Biochemist: The target is a LytTR family DNA-binding domain-containing protein from Lactobacillus delbrueckii.

Target sequence: MGDQSCIYTADQKVISSEPLKYWEKQLDSALFGRVSRQYIVAYQHISDLKHNQLYLAGLKQPIQLPRRQVKAVEAAWLDYLRFYAQPL

Starting nanobody: QVQLVESGGGLVQAGGSLRLSCAASGSIESILEMGWYRQAPGKQRELVAAISSLDSIEYADSVKGRFTISRDNAKNTVYLQMNSLKPGDTAVYYCNLIAKVRDRNLNYWGQGTQVTVSS

Predicted starting complex, target first:
């Protein structure tokens, strides 16, 4: 319940018994970010951010972000895109 | 299919002003961010200013208070007003676009425009 975490990877959603604090320390912060109390996402899977709704590739339901988190999540995602979403 | 056209560069005396423009065209589903980077000879390319679709703005510390980024959403165009120019601002300025194209978020670069500030 509160101890479970959800990590969105390239191909799937992963549910883990480890708390999100553990995964925040283990994952590369340039590639993954905590977007709410319940979710860490891989930036490469974000398809869009509209208002406070974070859209992930392959998922029908967006993740609703806390209002105060929107700007920080946008900034981190754009930093990722500046360095990693290069044209070939 | 996606093109960036920069304009507005040139030679200007120190203390002068220039305004750069960059228009994005092609099959763009949405723009996530537009901005300006610059590269001087012998230096790495650096961010100058960027503006996101949510109106978040970032400036390099070296240009704060002198440069202003703005955009025109109807024209998919970003502007950089450069005031109080210094010789250290001499560089090639590149327009940058992060956009959703064919359901992918991609990073595009213009060919660059030279800005030269003489003392």
């Amino acid at each position: 319940m509160g101890d479970q975490s959800c990590i969105y990877t390239a191909d799937q959603k992963v549910i883990s018994s480890e708390p999100l604090k553990y995964w925040e320390k283990q994952l590369d912060s340039a590639l993954f970010g905590r977007v709410s109390r319940q979710y860490i996402v891989a930036y490469q899977h974000i398809s869009d951010l509209k208002h406070n709704q974070l859209y992930l590739a392959g998922l029908k339901q967006p993740i609703q972000l806390p209002r105060r988190q929107v700007k920080a999540v946008e900034a981190a995602w754009l930093d990722y895109l500046r360095f990693y979403a290069q044209p070939l | 299919q996606v093109q960036l056209v920069e304009s507005g560069g040139g030679l200007v005396q120190a203390g002068g002003s220039l305004r750069l423009s960059c228009a994005a065209s092609g099959s763009i589903e949405s723009i996530l961010e537009m901005g300006w980077y610059r590269q001087a000879p012998g230096k790495q390319r650096e961010l100058v200013a960027a503006i996101s679709s949510l109106d978040s703005i970032e400036y390099a510390d070296s240009v704060k208070g002198r440069f202003t980024i703005s955009r025109d959403n109807a024209k998919n165009t970003v502007y950089l007003q450069m005031n109080s120019l210094k010789p250290g601002d001499t560089a090639v300025y590149y327009c940058n676009l992060i956009a959703k194209v064919r359901d992918r978020n991609l990073n595009y670069w213009g060919q660059g425009t030279q800005v030269t500030v003489s003392s």

Structural biologist: Every structure and outcome here comes from prediction, not measurement.

Biochemist: Numbering sequentially along each chain, what does L32I+D55T do?

Structural biologist: It is computed to be neutral. In CDR1, Ile32 keeps leucine's contact with target Trp77 and adds Leu81, while position 55 makes no lasting contact either way. Elsewhere, binder Lys100 loses its salt bridge to target Asp48.

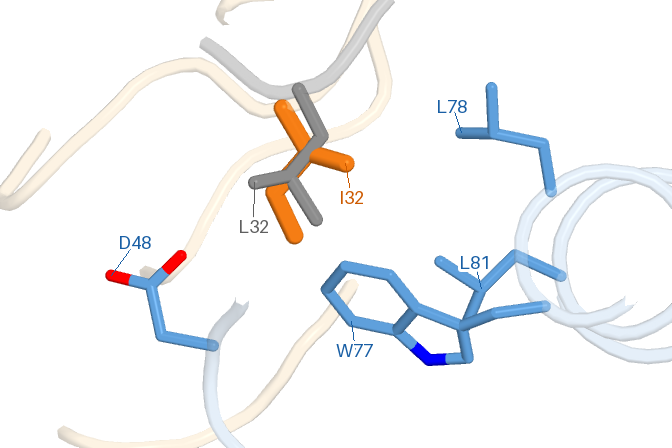
L32I beside target Trp77 and Leu81, with the old side chain gray, the new orange and the target blue. Each close-up shows one of several predicted models, with close polar atoms joined by dashes; the discussion ignores those that don't recur across predictions.

Biochemist: And L32Y+N105H?

Structural biologist: This mutant is superior by the score and becomes the running best. Tyr32 retains target Trp77 and adds a hydrogen bond to Asp48. In CDR3, His105 keeps asparagine's contacts with target Leu81 and the Ser47 backbone, gives up the Ile46 bond and gains Trp77. Either new ring could be responsible.

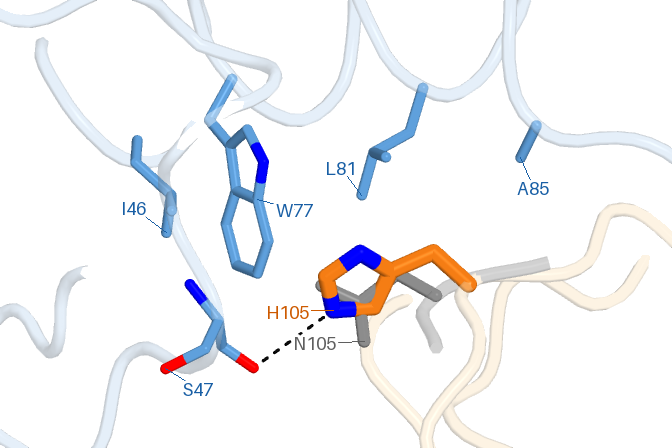
N105H with target Ser47, Trp77 and Leu81.

Biochemist: Building on that, Y32I+N107L?

Structural biologist: It ties with the running best, which stays. Ile32 loses target Asp48 but holds Trp77. Leu107 trades a hydrogen bond to the target's Arg82 backbone for packing there and a backbone bond with Gln86, which may compensate.

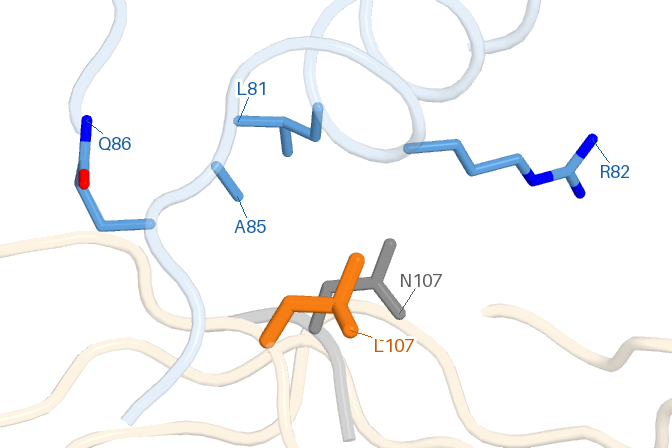
N107L with target Arg82, Ala85 and Gln86.

Biochemist: What about I98Y+H105W?

Structural biologist: It is computed to be strongly unfavorable, and no reliable pose emerges. Binder Ile98 and His105 normally rest against the target helix around Leu81. Larger rings might crowd it, though neither edit can be singled out.

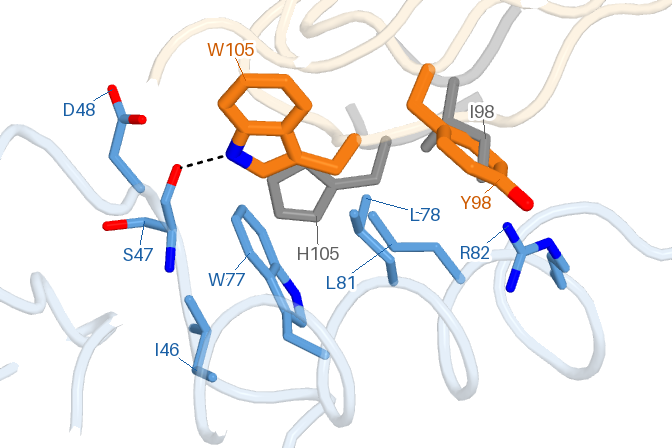
I98Y+H105W near target Trp77, Leu81 and Arg82.

Biochemist: R104H+Y108F?

Structural biologist: By the score, little changes. His104 loses arginine's contact with target Leu88, while Phe108 settles against that leucine, which tyrosine only grazes. One CDR3 contact may replace another.

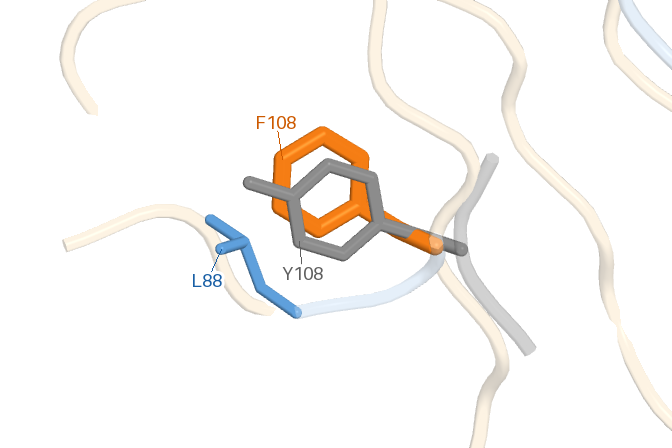
Y108F beside target Leu88.

Biochemist: How does Y32W+S53D+N107H fare?

Structural biologist: It is far inferior by the score, with no dependable pose. Asp53 puts an acid near target Glu74, Trp32 lacks the hydroxyl that could bond to target Asp48, and His107 may disturb the bond to the target's Arg82 backbone. Any could contribute.

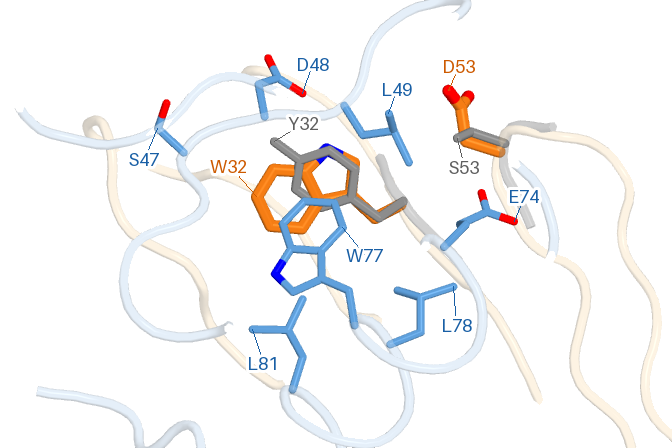
Y32W+S53D near target Asp48, Glu74 and Trp77.

Biochemist: E58Q+N107L?

Structural biologist: That is computed to be neutral. In CDR2, Gln58 replaces the salt bridge to target Arg82 with a hydrogen bond, and Leu107 again swaps its Arg82 bond for packing. The charge at 58 seems dispensable.

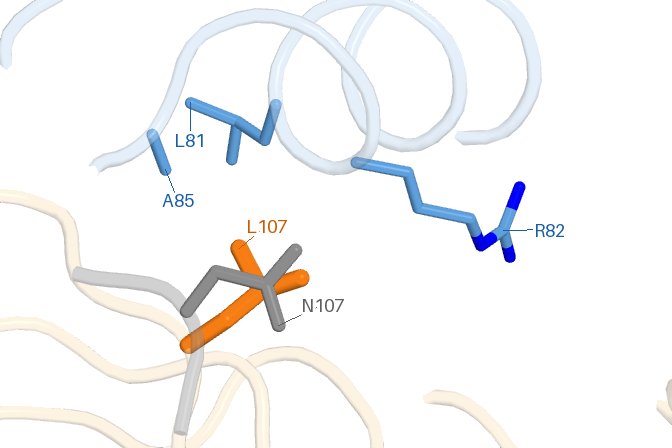
N107L with target Leu81, Arg82 and Ala85.

Biochemist: And R104S+H105F?

Structural biologist: It is level by the score. Ser104 lets go of target Leu88. Phe105 loses histidine's hydrogen bond but still covers target Ser47, Trp77 and Leu81, suggesting that ring packing matters more here.

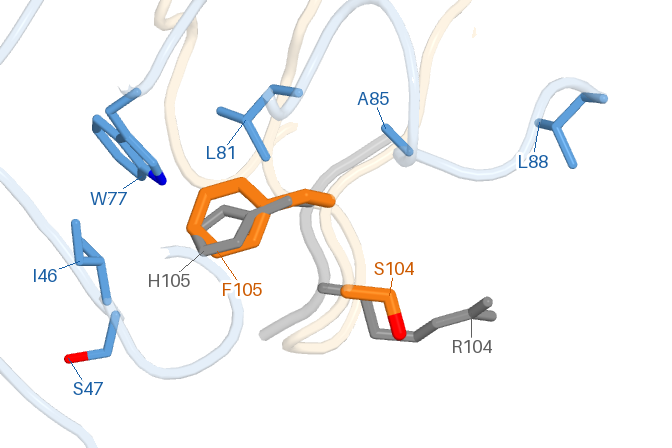
R104S+H105F with target Ser47, Trp77, Leu81 and Leu88.

Biochemist: What happens with I98S+L106Y?

Structural biologist: The pair is computed to be unfavorable. Ser98 reaches target Leu81 but no longer Arg82, and binder Asn107 loses its hold on Arg82 and Ala85. Tyr106 keeps target Gln86 and adds Leu88, apparently too little to offset thinner packing against the helix.

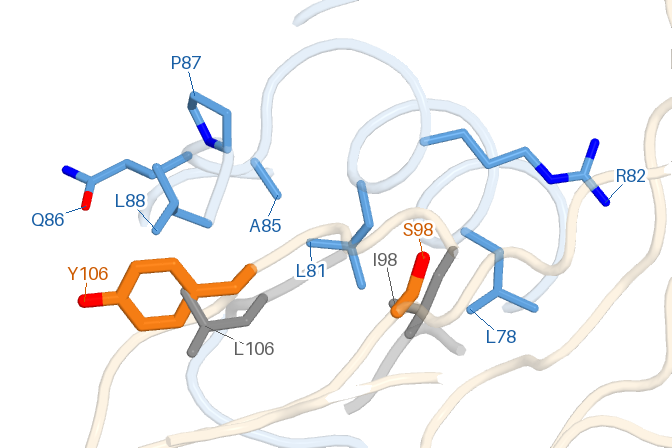
I98S+L106Y with target Leu81, Arg82, Gln86 and Leu88.

Biochemist: A50S+R104Y+L106G?

Structural biologist: This mutant is comparable by the score. Ser50 loses a marginal contact with target Arg82, Tyr104 leaves target Leu88, and Gly106 only skims target Gln86. Binder Tyr108 picks up Pro87. None of the replaced side chains looks essential.

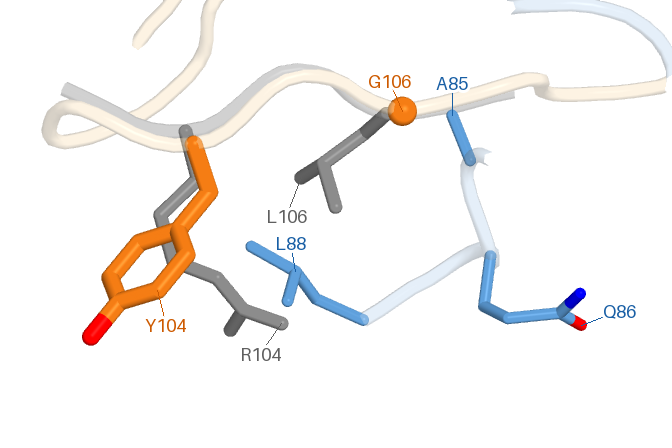
R104Y+L106G near target Ala85, Gln86 and Leu88.

Biochemist: What about E33Q+S56E?

Structural biologist: It is computed to be highly unfavorable and cannot be placed with confidence. Gln33 removes a charge paired with target Arg82. Glu56 replaces a hydrogen-bond donor to target Glu74 with an acid, so repulsion is plausible.

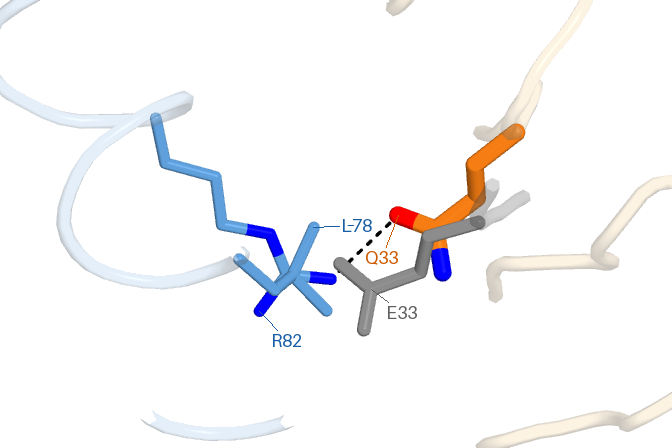
E33Q near target Leu78 and Arg82.

Biochemist: S52T+K100G+R104E?

Structural biologist: By the score, it is much inferior. Thr52 keeps serine's bond to target Glu74 and adds packing on Leu78. However, Gly100 forfeits lysine's salt bridge to target Asp48 and its bond to the Ser47 backbone, while Glu104 leaves target Leu88. I suspect the glycine, which could also loosen CDR3.

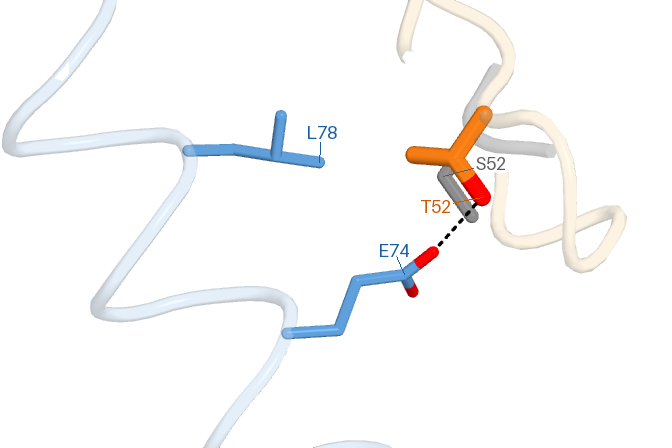
S52T with target Glu74 and Leu78.

Biochemist: And S56P+H105F?

Structural biologist: That is computed to be very unfavorable, with an uncertain pose. Phe105 is tolerated alongside R104S, so suspicion falls on Pro56, which cannot donate a hydrogen bond to target Glu74 and may distort CDR2.

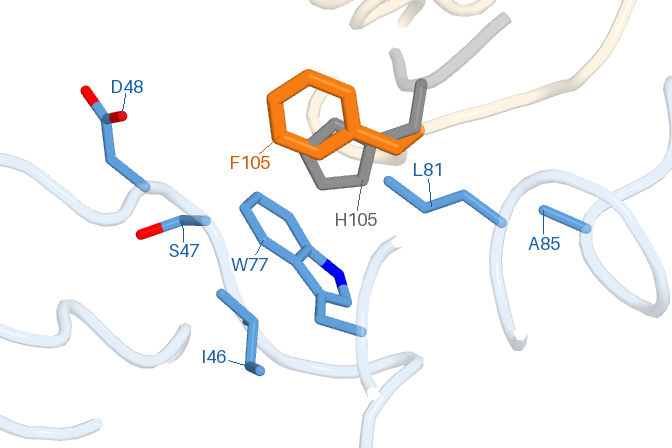
H105F near target Ser47, Trp77 and Leu81.

Biochemist: S52D+S56G?

Structural biologist: It is far inferior by the score and lacks a convincing pose. Both binder serines normally bond to target Glu74. These edits remove both hydroxyls and probably bring two negative charges together.

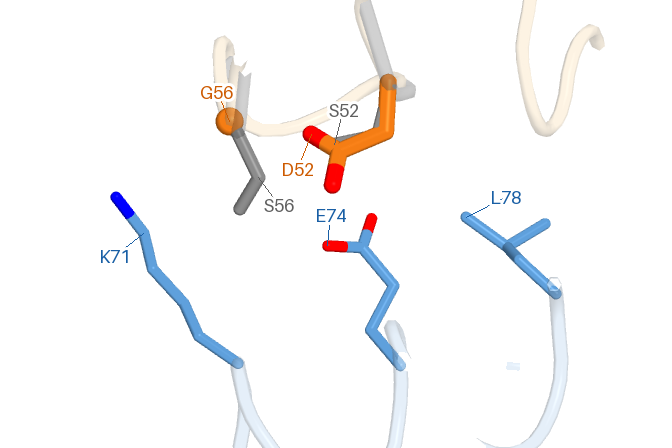
S52D+S56G laid onto the earlier design's pose, near target Lys71, Glu74 and Leu78.

Biochemist: How about E33Y+H105N?

Structural biologist: This one is computed to be unfavorable. Tyr33 lies against target Leu78 and Arg82 without glutamate's salt bridge, and Asn105 retains only target Leu81. Binder Tyr32 also loses Asp48, and binder Glu58 loses Arg82. Both lost polar contacts and the missing ring at 105 could matter.

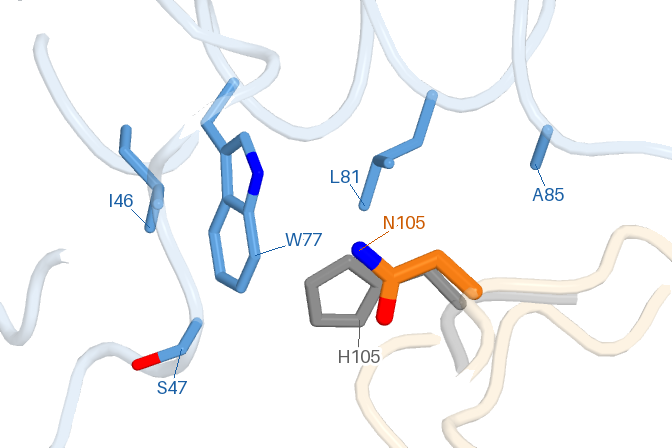
H105N with target Ser47, Trp77 and Leu81.

Biochemist: S30R+L106A?

Structural biologist: It is computed to be favorable and becomes the running best. Where CDR1's Ser30 only brushes target Asp48, arginine forms a salt bridge and also bonds to the Leu49 backbone. Ala106 shifts from target Gln86 to Leu88, while binder Ile98, Val101 and Tyr108 gain Leu78, Leu88 and Pro87, respectively. The smaller residue may let CDR3 settle closer, but the edits' effects are not separated.

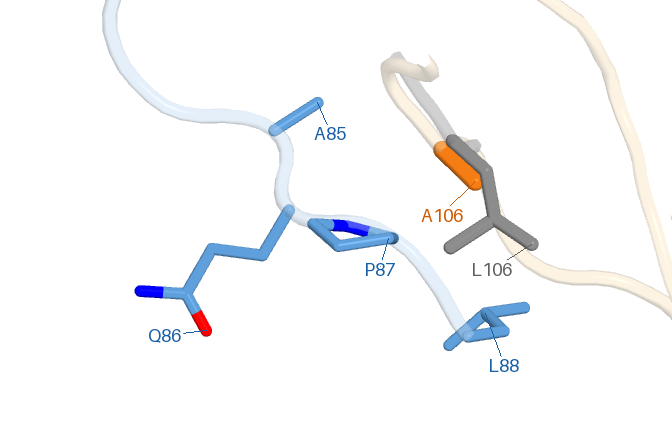
L106A with target Gln86, Pro87 and Leu88.

Biochemist: From there, S56T+E58D?

Structural biologist: The score shows no real difference. Thr56 preserves the hydrogen bond to target Glu74. The shorter Asp58 loses target Arg82, but framework Tyr37 engages that arginine, perhaps compensating.

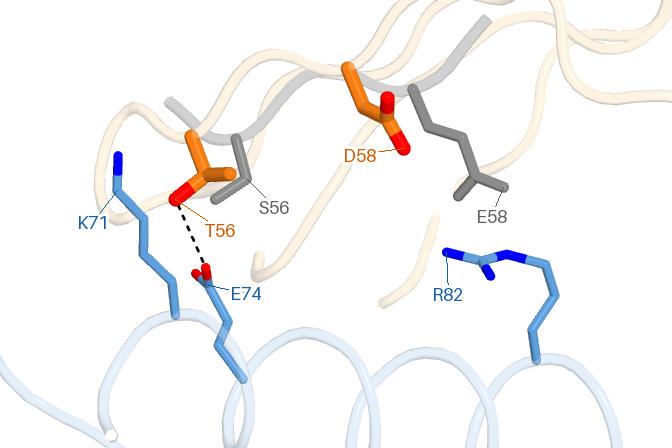
S56T+E58D near target Glu74 and Arg82.

Biochemist: And S52T+S56T?

Structural biologist: It is computed to be neutral. Both threonines keep the serines' bonds to target Glu74, and extra packing by Thr52 brings no evident gain. Target Arg82 exchanges binder Glu58 for Tyr37 and Asn96. This tolerance suggests Thr52 is not the problem in S52T+K100G+R104E.

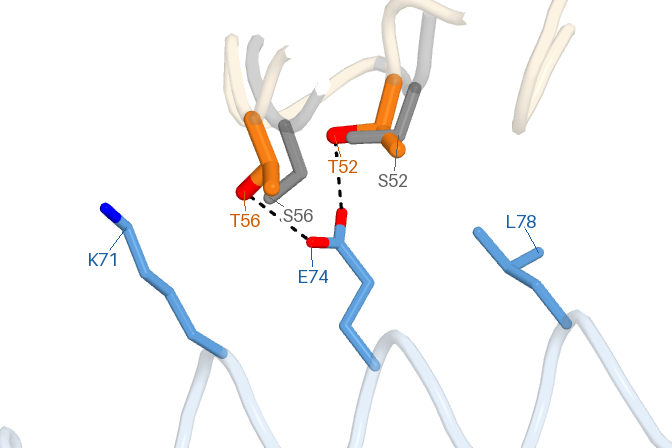
S52T+S56T with target Glu74 and Leu78.

Biochemist: What does R30I+E33S+S56T do?

Structural biologist: It is superior by the score and becomes the running best. Ile30 surrenders arginine's bonds to target Asp48 and Leu49, while Thr56 holds target Glu74. Ser33 keeps target Leu78 and hydrogen-bonds to Arg82 in place of a salt bridge. Binder Glu58 loses its bridge too, as Tyr37 engages Arg82. A smaller residue at 33 may let that arginine nestle against the framework, but Tyr37 also reaches it in neutral mutants, so the contacts do not fully explain the gain.

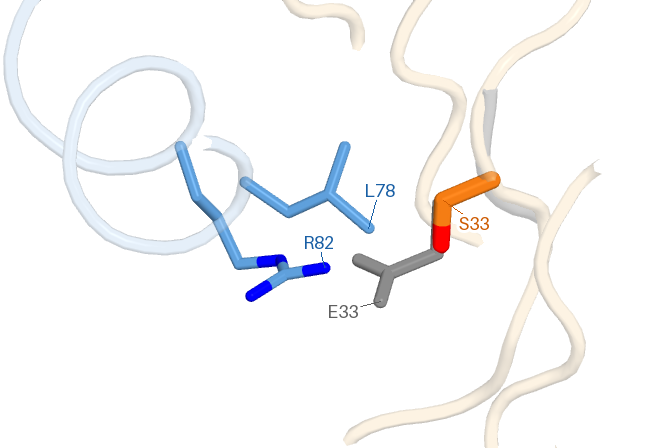
E33S with target Leu78 and Arg82.

Biochemist: Which design is best overall?

Structural biologist: That one, far superior to the start by the score, with a confidently predicted interface. It carries S30I+L32Y+E33S+S56T+N105H+L106A.

Final sequence: QVQLVESGGGLVQAGGSLRLSCAASGSIEIIYSMGWYRQAPGKQRELVAAISSLDTIEYADSVKGRFTISRDNAKNTVYLQMNSLKPGDTAVYYCNLIAKVRDRHANYWGQGTQVTVSS

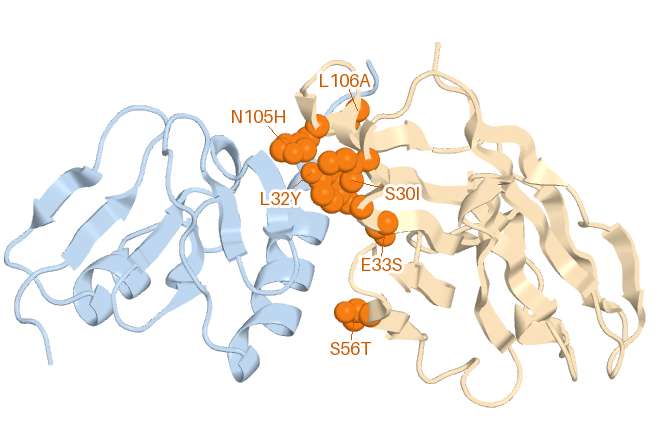
The final complex, with the target pale blue, the binder pale orange and side chains that differ from the start as orange spheres.

Biochemist: So what does this target want from a binder?

Structural biologist: The predictions favor small hydroxyl side chains, serine or threonine, at binder positions 52 and 56, facing target Glu74. Along the target's Trp77, Leu78 and Leu81, they favor packing from Tyr32, Ile98 and a single ring at 105, histidine or phenylalanine. Target Arg82 seems well served by uncharged partners: Ser33, Tyr37 and Asn96. Lys100 appears worth keeping beside target Ser47, and alanine at 106 suits the target's tail near Leu88. Binder positions 30, 58 and 104 look more permissive.

The predictions disfavor mutants that put acids near target Glu74, strip the hydroxyls facing it, replace binder Ile98 with serine or tyrosine, or place glycine at 100 or tryptophan at 32 or 105. Since every mutant combines edits, each of these preferences remains an inference.